# Reading the interface between a minibinder and a Demequina antitoxin

The target is a type II toxin-antitoxin system prevent-host-death family antitoxin from Demequina.

Target sequence: MTATSDYPSMADARASLAAVLDAAAAGGAVTIGRRGRPASAVVGAEQLRAFLARSVPSRAQVLVEDDGFVLLLEGSPFVSEGETLDDAVTEMILALREYAEDWVDHLHAASNHEQSWGLVNLVRLSDDGQLAGWLTA

Starting minibinder, the first template: QERREYFSERLEELIEELRELLEEAEEAGDEDAEEVELLLEALEAFYEFMVGDDDDDDDEFFDDFFEEFFERYMRIYQRLLRRFR

The predicted pose of the binder on its target:
């Protein structure tokens, strides 16, 4: 059985935008249909972020060197360095944001980057403090 | 396209150099062997990000991001190599 959208069209959603946002804020996933295209869902941003933070572990590893720190995310290409751990974390966040921008812009179309959806959206939904917490948890 | 091939060849060379360094560190019982192993695993993941194992993607998806990350790995590798001299 095919589920129908809560708002079957863009016009329906536009006419009721406040209600869409209110329902998403209350914890519902609100579906909006588009003719001939997959439906979209509107969800609370913090609820999605928190789910992604649990579902996408950073796997961060800290390497302590004589004159600094290296931070790497095990099983991924992300690496950073700094004189302090805070510096290495800051550099890592910048790298993740640069990748997320490239992913949304064009890398999502490459088959070897399709699986980054969770990471990219976690990064885009998080502020720097939330990402720092995610890297150091 | 030629940039991707250039950097992929450079990355393959760096991976091979780290494999040799890991073997030397393990034979010597050097405690830094674990750091070398973590870096090697990260570089292999980076290679997959840059090249992939899918068919025939053109390298039109090659970005300055990959070149920047290669330079980060080179800095870390050069520093590590100095510790082993």
């Amino acid at each position: 059985m095919t589920a129908t959208s809560d708002y079957p069209s863009m016009a329906d959603a536009r006419a009721s935008l406040a209600a869409v946002l209110d329902a998403a804020a209350a914890g519902g996933a609100v579906t909006i249909g588009r003719r001939g295209r997959p439906a979209s869902a509107v969800v609370g941003a913090e609820q999605l972020r928190a789910f992604l933070a649990r579902s996408v572990p950073s796997r961060a590893q800290v390497l302590v060197e004589d004159d600094g720190f290296v931070l790497l995310l095990e099983g991924s290409p992300f690496v950073s360095e700094g004189e302090t751990l805070d510096d290495a974390v800051t550099e890592m966040i910048l790298a993740l944001r640069e990748y997320a921008e490239d992913w949304v812009d064009h890398l999502h179309a490459a088959s070897n980057h399709e699986q980054s959806w969770g990471l990219v959206n976690l990064v885009r939904l998080s502020d720097d403090g939330q990402l720092a917490g995610w890297l150091t948890a | 396209q030629e940039r991707r091939e250039y950097f992929s060849e450079r990355l393959e060379e760096l991976i091979e150099e780290l494999r040799e360094l890991l073997e030397e560190a393990e034979e010597a019982g050097d405690e830094d062997a674990e750091e070398v192993e973590l870096l090697l695993e990260a570089l292999e993941a980076f290679y997959e990000f840059m090249v992939g194992d899918d068919d025939d993607d053109d390298d039109e998806f090659f970005d300055d991001f990959f070149e920047e990350f290669f330079e980060r790995y080179m800095r870390i590798y050069q520093r590590l190599l100095r510790r082993f001299r």

Every structure and every outcome below is computed, judged from predicted models of the binding interface and not measured, so whether any of these designs really binds is unknown.

## Val51→Thr with Arg72→Ile

Arg72, on the binder's third helix, hydrogen-bonds through its side chain to the backbone of the target's Val79 and forms a salt bridge with the target's Glu91. Val51, at the end of helix 2, only grazes the target's Asn112. True or false: making both mutations strengthens predicted binding to the target.

False; predicted binding is essentially unchanged, and the template stays as it was. Ile72 gives up the salt bridge but lies against the target's Val79, Ser80 and Glu81, while Thr51 still just grazes Asn112. Greater nonpolar contact at position 72 may offset the lost charge pairing, though the two mutations were not separated.

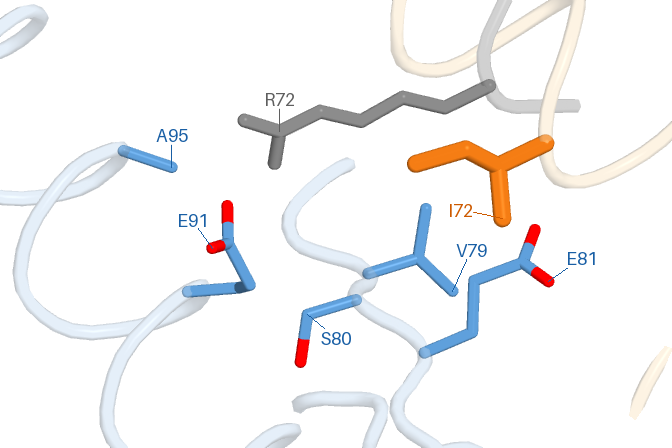
Close-up of Arg72→Ile, with the old side chain in gray, the new one in orange and the target's Val79, Ser80, Glu81, Glu91 and Ala95 in blue. The close-ups each come from a single predicted structure, whose polar contacts are dashed; the discussion ignores those that don't recur across predictions.

## Leu38→Phe

Leu38 sits on helix 2 of the binder, lightly touching the target's Leu63 and Leu72. Is replacing it with the larger, aromatic Phe likely to strengthen binding?

No, it probably weakens it: the candidate is predicted to be worse, and Leu38 stays. Phe38 does reach more of the target, resting on Gln61, Leu72 and Glu74. Elsewhere, however, binder Phe65 loses its contact with the target's Phe78, and Arg72 loses its hydrogen bond to the backbone of Val79. The bulkier ring may gain local contact at its neighbours' expense.

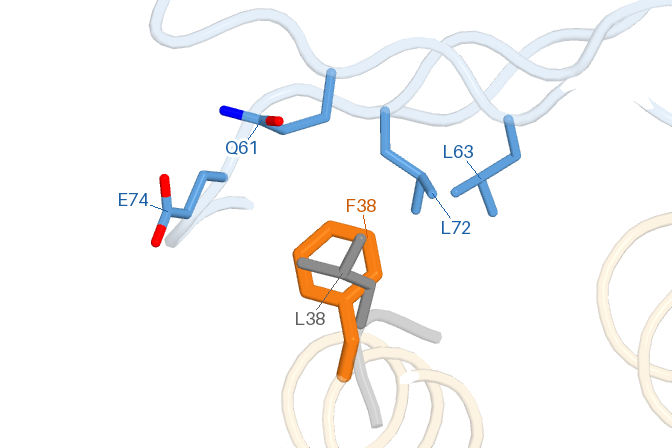
Close-up of Leu38→Phe with the target's Gln61, Leu63, Leu72 and Glu74.

## Phe65→Ala

Phe65, on helix 3, lies against two aromatic residues of the target, Phe78 and Tyr99. Does cutting it back to Ala favour binding or disfavour it?

Neither, it seems: predicted binding holds about level, and the template keeps Phe65. Ala65 has little left to offer beyond a light touch on the target's Asp102. Meanwhile binder Arg72 picks up a salt bridge with the target's Glu98, and binder Tyr73 now meets Pro77 and Phe78. These new contacts may compensate for the lost aromatic surface.

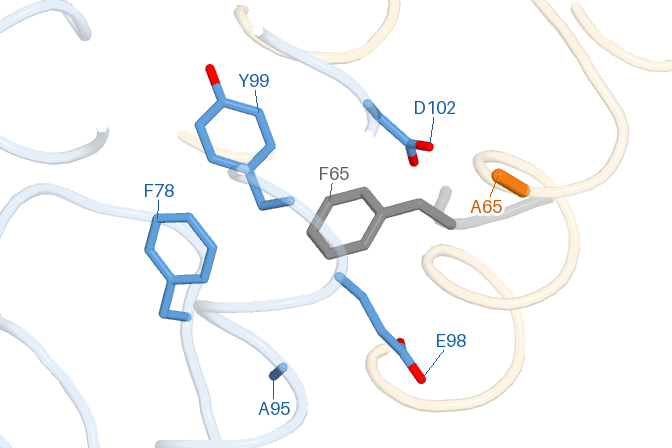
Close-up of Phe65→Ala with the target's Phe78, Ala95, Glu98, Tyr99 and Asp102.

## Glu34→Arg with Ala42→Gly

Both positions are on helix 2. Glu34 has no steady contact with the target, and Ala42 brushes the target's Ser76 and Pro77. Characterise the effect of the pair on binding to the target.

Favourable: predicted binding improves, and both mutations are carried into the template. Arg34 comes near the target's Gln61 and Glu74, while Gly42 keeps the same light touch as Ala42. Binder Phe61 also gains contact with the target's Leu107. Swapping a negative side chain for a positive one near acidic Glu74 is a plausible help, but the pair was tried together, so neither mutation can claim the gain.

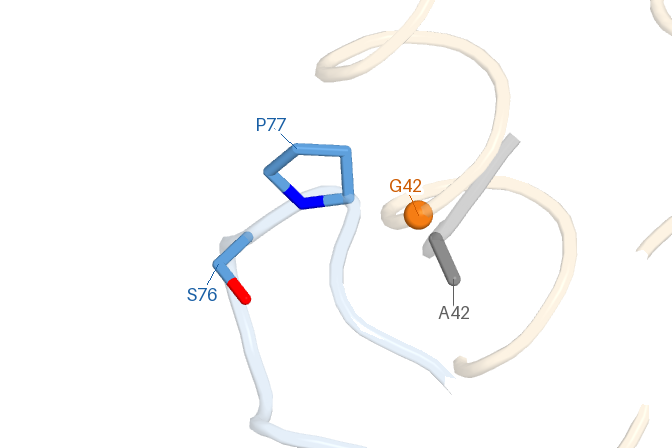
Close-up of Ala42→Gly with the target's Ser76 and Pro77.

## Gly42→Tyr with Asp54→Ser

The new Gly42 leaves only a light touch on the target's Ser76 and Pro77. Asp54, in the loop between helices 2 and 3, hydrogen-bonds to the target's Ser111. True or false: putting Tyr at 42 and Ser at 54 strengthens predicted binding to the target.

False; predicted binding gets much weaker, and the template keeps Gly42 and Asp54. Tyr42 lies against the target's Leu72 and Glu74, but Ser54 has no steady contact. Nearby on helix 2, Glu35 comes away from the target's Leu63, Leu38 from Gln61 and Ala45 from Pro77. Tyr's bulk may be displacing these neighbours, although the loss at position 54 could contribute too.

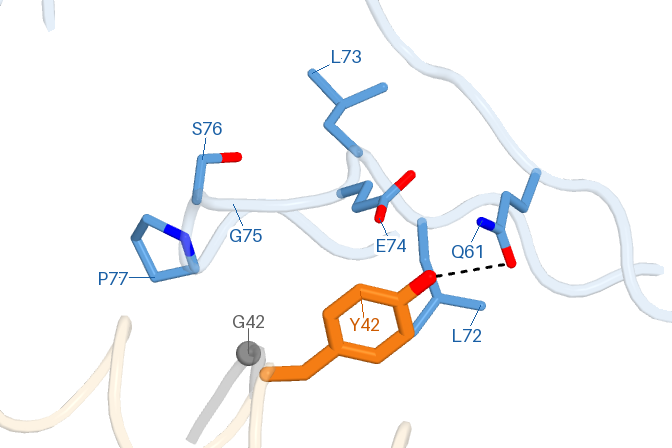
Close-up of Gly42→Tyr with the target's Gln61, Leu72, Leu73, Glu74, Gly75, Ser76 and Pro77.

## Phe69→Gln with Ile76→Leu

Both residues are on helix 3. Phe69 rests on the target's Phe78, and Ile76 on the target's Val70 and Val79. Is the pair, one polar swap and one swap between nonpolar side chains, likely to strengthen binding?

No, probably neutral: the prediction barely moves, and neither mutation is kept. Gln69 trades the ring's contact for a side-chain hydrogen bond to the backbone of the target's Pro77. Leu76 touches the same two valines as Ile76 did. The new polar contact may roughly pay for the lost aromatic one, and Leu is much like Ile in size and polarity.

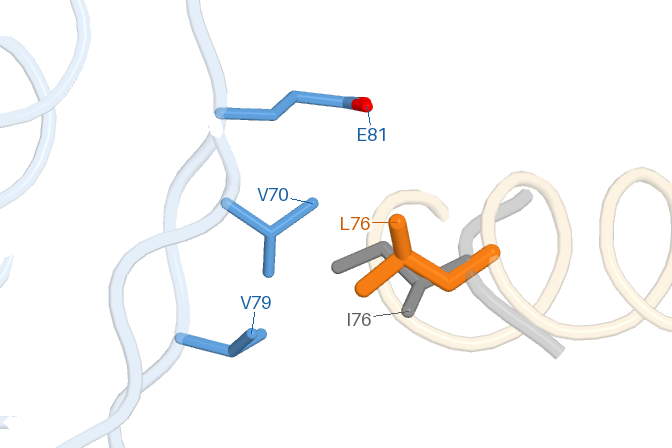
Close-up of Ile76→Leu with the target's Val70, Val79 and Glu81.

## Phe46→Leu

Phe46, on helix 2, lies against the target's Pro77. Does the smaller, non-aromatic Leu favour binding or disfavour it?

It favours it: predicted binding improves, and Leu46 joins the template. Leu46 keeps the contact with Pro77. Around it the changes are mixed. Binder Phe61 gains the target's Tyr99 and Phe65 gains Pro77, but Phe65 leaves Glu98 and Tyr99, and Phe49 loses a backbone hydrogen bond to His113. The mutation was made alone, so the predicted gain belongs to it, yet the contacts don't clearly explain it.

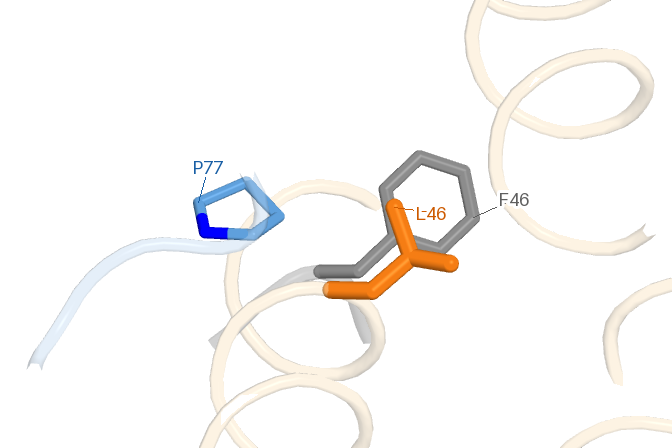
Close-up of Phe46→Leu with the target's Pro77.

## Glu60→Arg

Glu60 is in the loop leading into helix 3 and makes no steady contact with the target. Characterise the effect on binding of reversing its charge.

Neutral: predicted binding is unaltered, and Glu60 stays. The one new contact at this position is a hydrogen bond from Arg60's backbone, not its side chain, to the target's His106. Binder Phe61 shifts from the target's Tyr99 and Asp102 towards Ala110. With no target contact from the side chain itself, the charge reversal probably has little to act on.

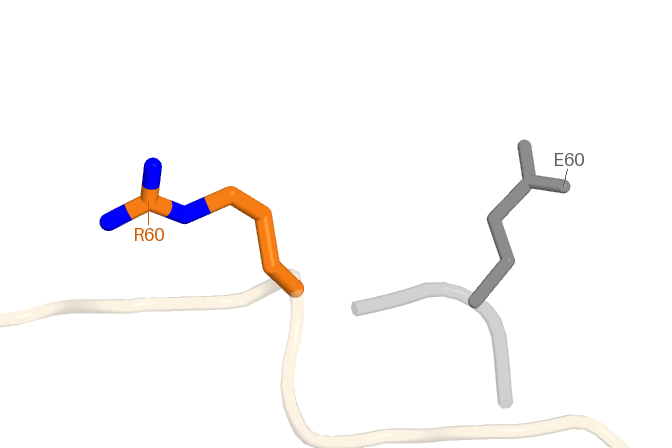
Close-up of Glu60→Arg, with the old binder laid onto the new pose and no target residue close enough to be drawn.

## Asp53→Glu

Asp53, in the same loop, skims the target's Ala110 and Asn112. True or false: lengthening it to Glu strengthens predicted binding to the target.

False; predicted binding is essentially unchanged, and Asp53 is retained. Glu53 skims the target's Ser111 instead, and binder Phe49 regains its backbone hydrogen bond to the target's His113. The charge is the same and the contact is slight both before and after, which fits a small effect.

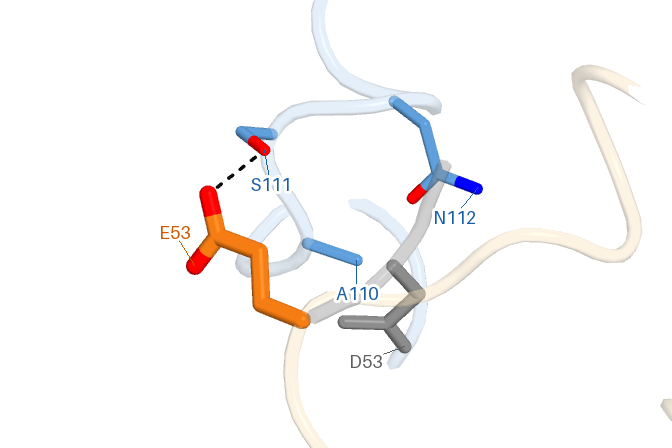
Close-up of Asp53→Glu with the target's Ala110, Ser111 and Asn112.

## Gly52→Thr with Tyr73→Leu

Tyr73, on helix 3, lies against the target's Pro77 and Val79, and its side chain hydrogen-bonds to the backbone of Pro77. Gly52, in the loop, lightly meets the target's Ser111 and Asn112. Is changing both likely to strengthen binding?

No, it probably weakens it: the candidate is predicted to be worse, and both original residues stay. Leu73 holds on to Val79 but loses Pro77, including the hydrogen bond, while Thr52 touches just what Gly52 did. Leu's side chain cannot hydrogen-bond, a likely part of the cost, though Thr52 was not tested separately.

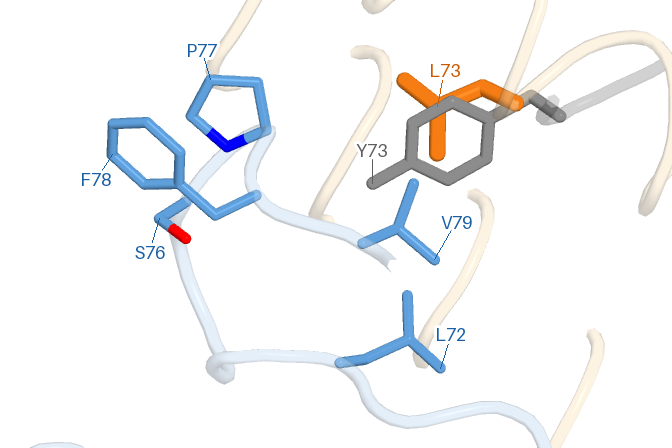
Close-up of Tyr73→Leu with the target's Leu72, Ser76, Pro77, Phe78 and Val79.

## Gly42→Ser

Gly42 again, still just brushing the target's Ser76 and Pro77. Does a small polar side chain here favour binding or disfavour it?

It disfavours it: predicted binding weakens, and Gly42 remains. Ser42 does form a side-chain hydrogen bond to the backbone of the target's Ser76, and binder Asp63 gains one to His106. Against that, binder Phe61 loses the target's Tyr99, Asp102 and Leu107. The contacts don't settle why the balance is negative; a new hydrogen bond is evidently no guarantee of a better prediction.

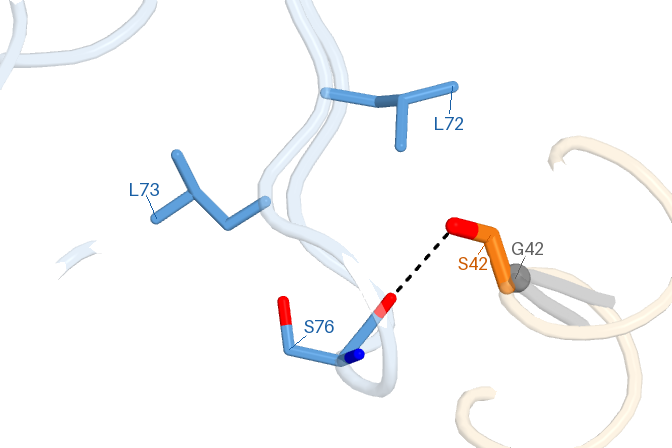
Close-up of Gly42→Ser with the target's Leu72, Leu73 and Ser76.

## Leu38→Ile with Phe61→Ser

In the current template, Leu38 rests on the target's Gln61 and Glu74, and Phe61, in the loop, reaches the target's Tyr99, Asp102 and Leu107. Characterise the effect of changing both on binding to the target.

Unfavourable: predicted binding suffers, and neither mutation is kept. Ile38 still finds the target, touching Gln61 and Leu72, but Ser61 has no steady contact at all. Binder Arg34 also loses a salt bridge with the target's Glu74. Ser is too small and polar to replace Phe's nonpolar surface, which may explain much of the drop, but Ile38 could share the blame.

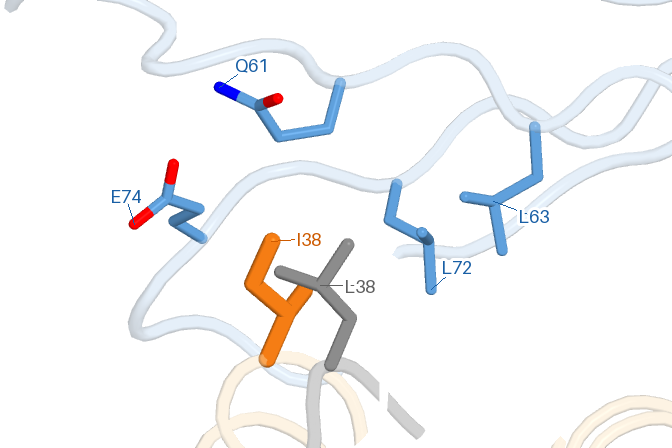
Close-up of Leu38→Ile with the target's Gln61, Leu63, Leu72 and Glu74.

## Arg72→Lys

Arg72 now lies against the target's Val79 and hydrogen-bonds through its side chain to that residue's backbone. True or false: replacing it with Lys, also positively charged, strengthens predicted binding to the target.

False; predicted binding is essentially unchanged, and Arg72 stays. Lys72 still rests on Val79 and exchanges the hydrogen bond for a salt bridge with the target's Glu91. One polar interaction seems to stand in for another.

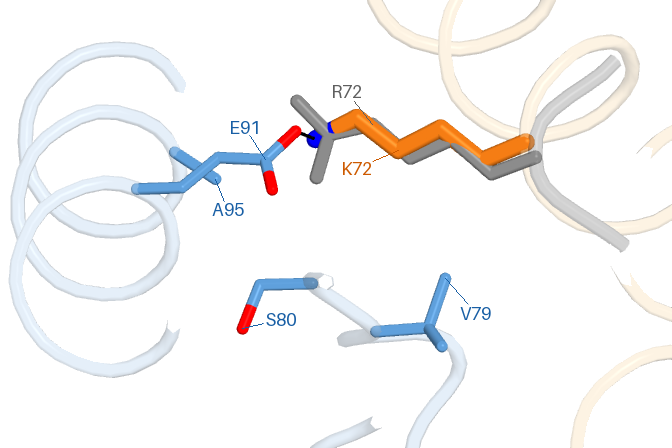
Close-up of Arg72→Lys with the target's Val79, Ser80, Glu91 and Ala95.

## Phe49→Trp with Asp53→Gly

Phe49, on helix 2, is surrounded by the target's Pro77, Phe78, Tyr99 and His113, and its backbone hydrogen-bonds to Asn112. Asp53 only skims Ala110 and Asn112. Is the pair likely to strengthen binding?

No, probably neutral: the prediction stays about level, and the template is unchanged. Trp49 keeps every one of Phe49's contacts, and Gly53 still touches Asn112. Binder Glu48 loses its backbone hydrogen bond to Asn112, and Phe69 its contact with the target's Ala95. Both Phe and Trp are large and aromatic, which probably lets one replace the other here.

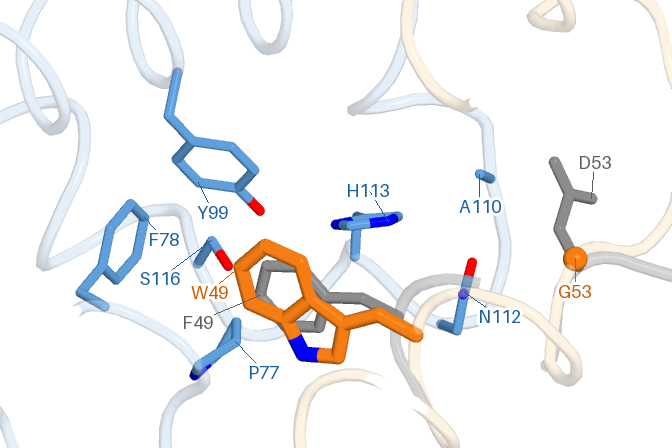
Close-up of Phe49→Trp and Asp53→Gly with the target's Pro77, Phe78, Tyr99, Ala110, Asn112, His113 and Ser116.

## Arg72→Gln

Once more Arg72 starts with its contact and side-chain hydrogen bond to the target's Val79. Does an uncharged, polar Gln favour binding or disfavour it?

Neither, it seems: predicted binding is about the same, and Arg72 is kept. Gln72 lies against the target's Val79, Ser80 and Glu81 and hydrogen-bonds to Glu81. Contact with Val79 persists without the positive charge, so that charge may not be essential here.

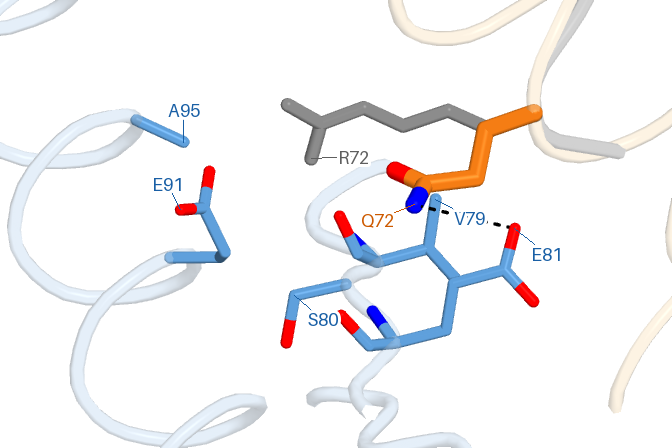
Close-up of Arg72→Gln with the target's Val79, Ser80, Glu81, Glu91 and Ala95.

## Glu35→Arg with Phe69→Gln

Glu35, on helix 2, touches the target's Leu63 but sits close to Glu65, a like charge. Phe69, on helix 3, lies against the target's Pro77, Phe78, Val79 and Ala95. Characterise the effect of the pair on binding to the target.

Favourable: predicted binding improves, and both mutations enter the template. Arg35 keeps Leu63 and adds a side-chain hydrogen bond to the backbone of the target's Val64. Gln69 hydrogen-bonds through its side chain to the backbones of Pro77 and Val79. Removing a negative charge near Glu65 probably helps, but the pair's gain can't be divided with certainty.

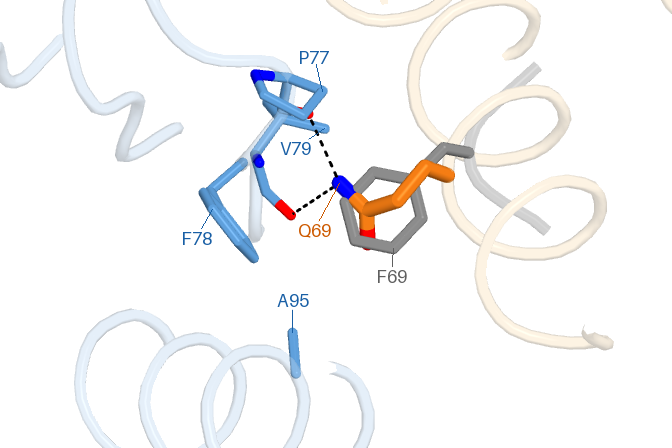
Close-up of Phe69→Gln with the target's Pro77, Phe78, Val79 and Ala95.

## The best design

This last template is the overall best, and it is predicted to be far better than the starting design, with a confident modelled interface. It carries Glu34→Arg, Glu35→Arg, Ala42→Gly, Phe46→Leu and Phe69→Gln.

Final sequence: QERREYFSERLEELIEELRELLEEAEEAGDEDARRVELLLEGLEALYEFMVGDDDDDDDEFFDDFFEEQFERYMRIYQRLLRRFR

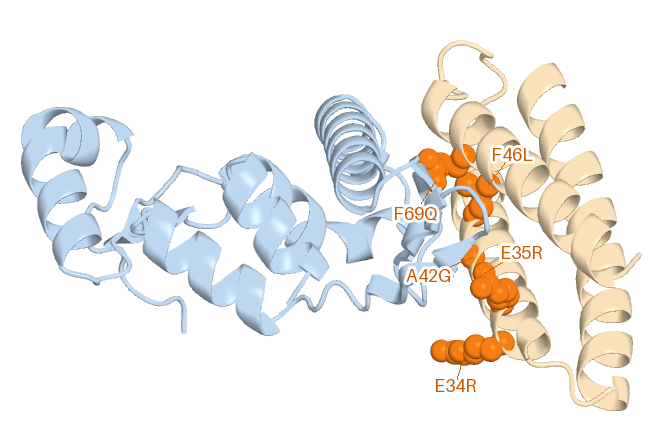
The whole final complex, with the target in pale blue, the binder in pale orange and the side chains that differ from the start as orange spheres.

## What this target wants from a binder

The predictions favor a binder whose helices 2 and 3 grip the target's stretch from Pro77 to Val79, with positive charge facing its acidic strands. On helix 2, Arg at 34 and 35 suits the neighbourhood of the target's Glu74 and Glu65, although each arrived with a partner mutation. Arg75 and Arg79 on helix 3 form salt bridges with acidic target residues in the final model; they were never varied.

Position 42 is best kept as Gly: Ser alone is predicted to be worse, and Tyr, tried with Asp54→Ser, far worse. At 46, facing Pro77, Leu is favored over Phe. At 38, Leu is the safest choice, since Phe does worse alone and Ile does worse alongside Phe61→Ser. Position 49 wants a large aromatic, either Phe or probably Trp.

On helix 3, Gln at 69 can reach the target's backbone; it came with a neutral result in one pair and a gain in another. Tyr73 and the loop's Phe61 look worth keeping, though each was changed only in company. Position 72 is forgiving, accepting Lys or Gln alone and Ile in a pair, and Phe65→Ala was neutral in the starting template. Loop positions 53 and 60 offer little leverage.

What to avoid is bulk at 38 or 42, acidic side chains beside the target's glutamates, and counting a new contact as a gain before asking what its neighbours have lost.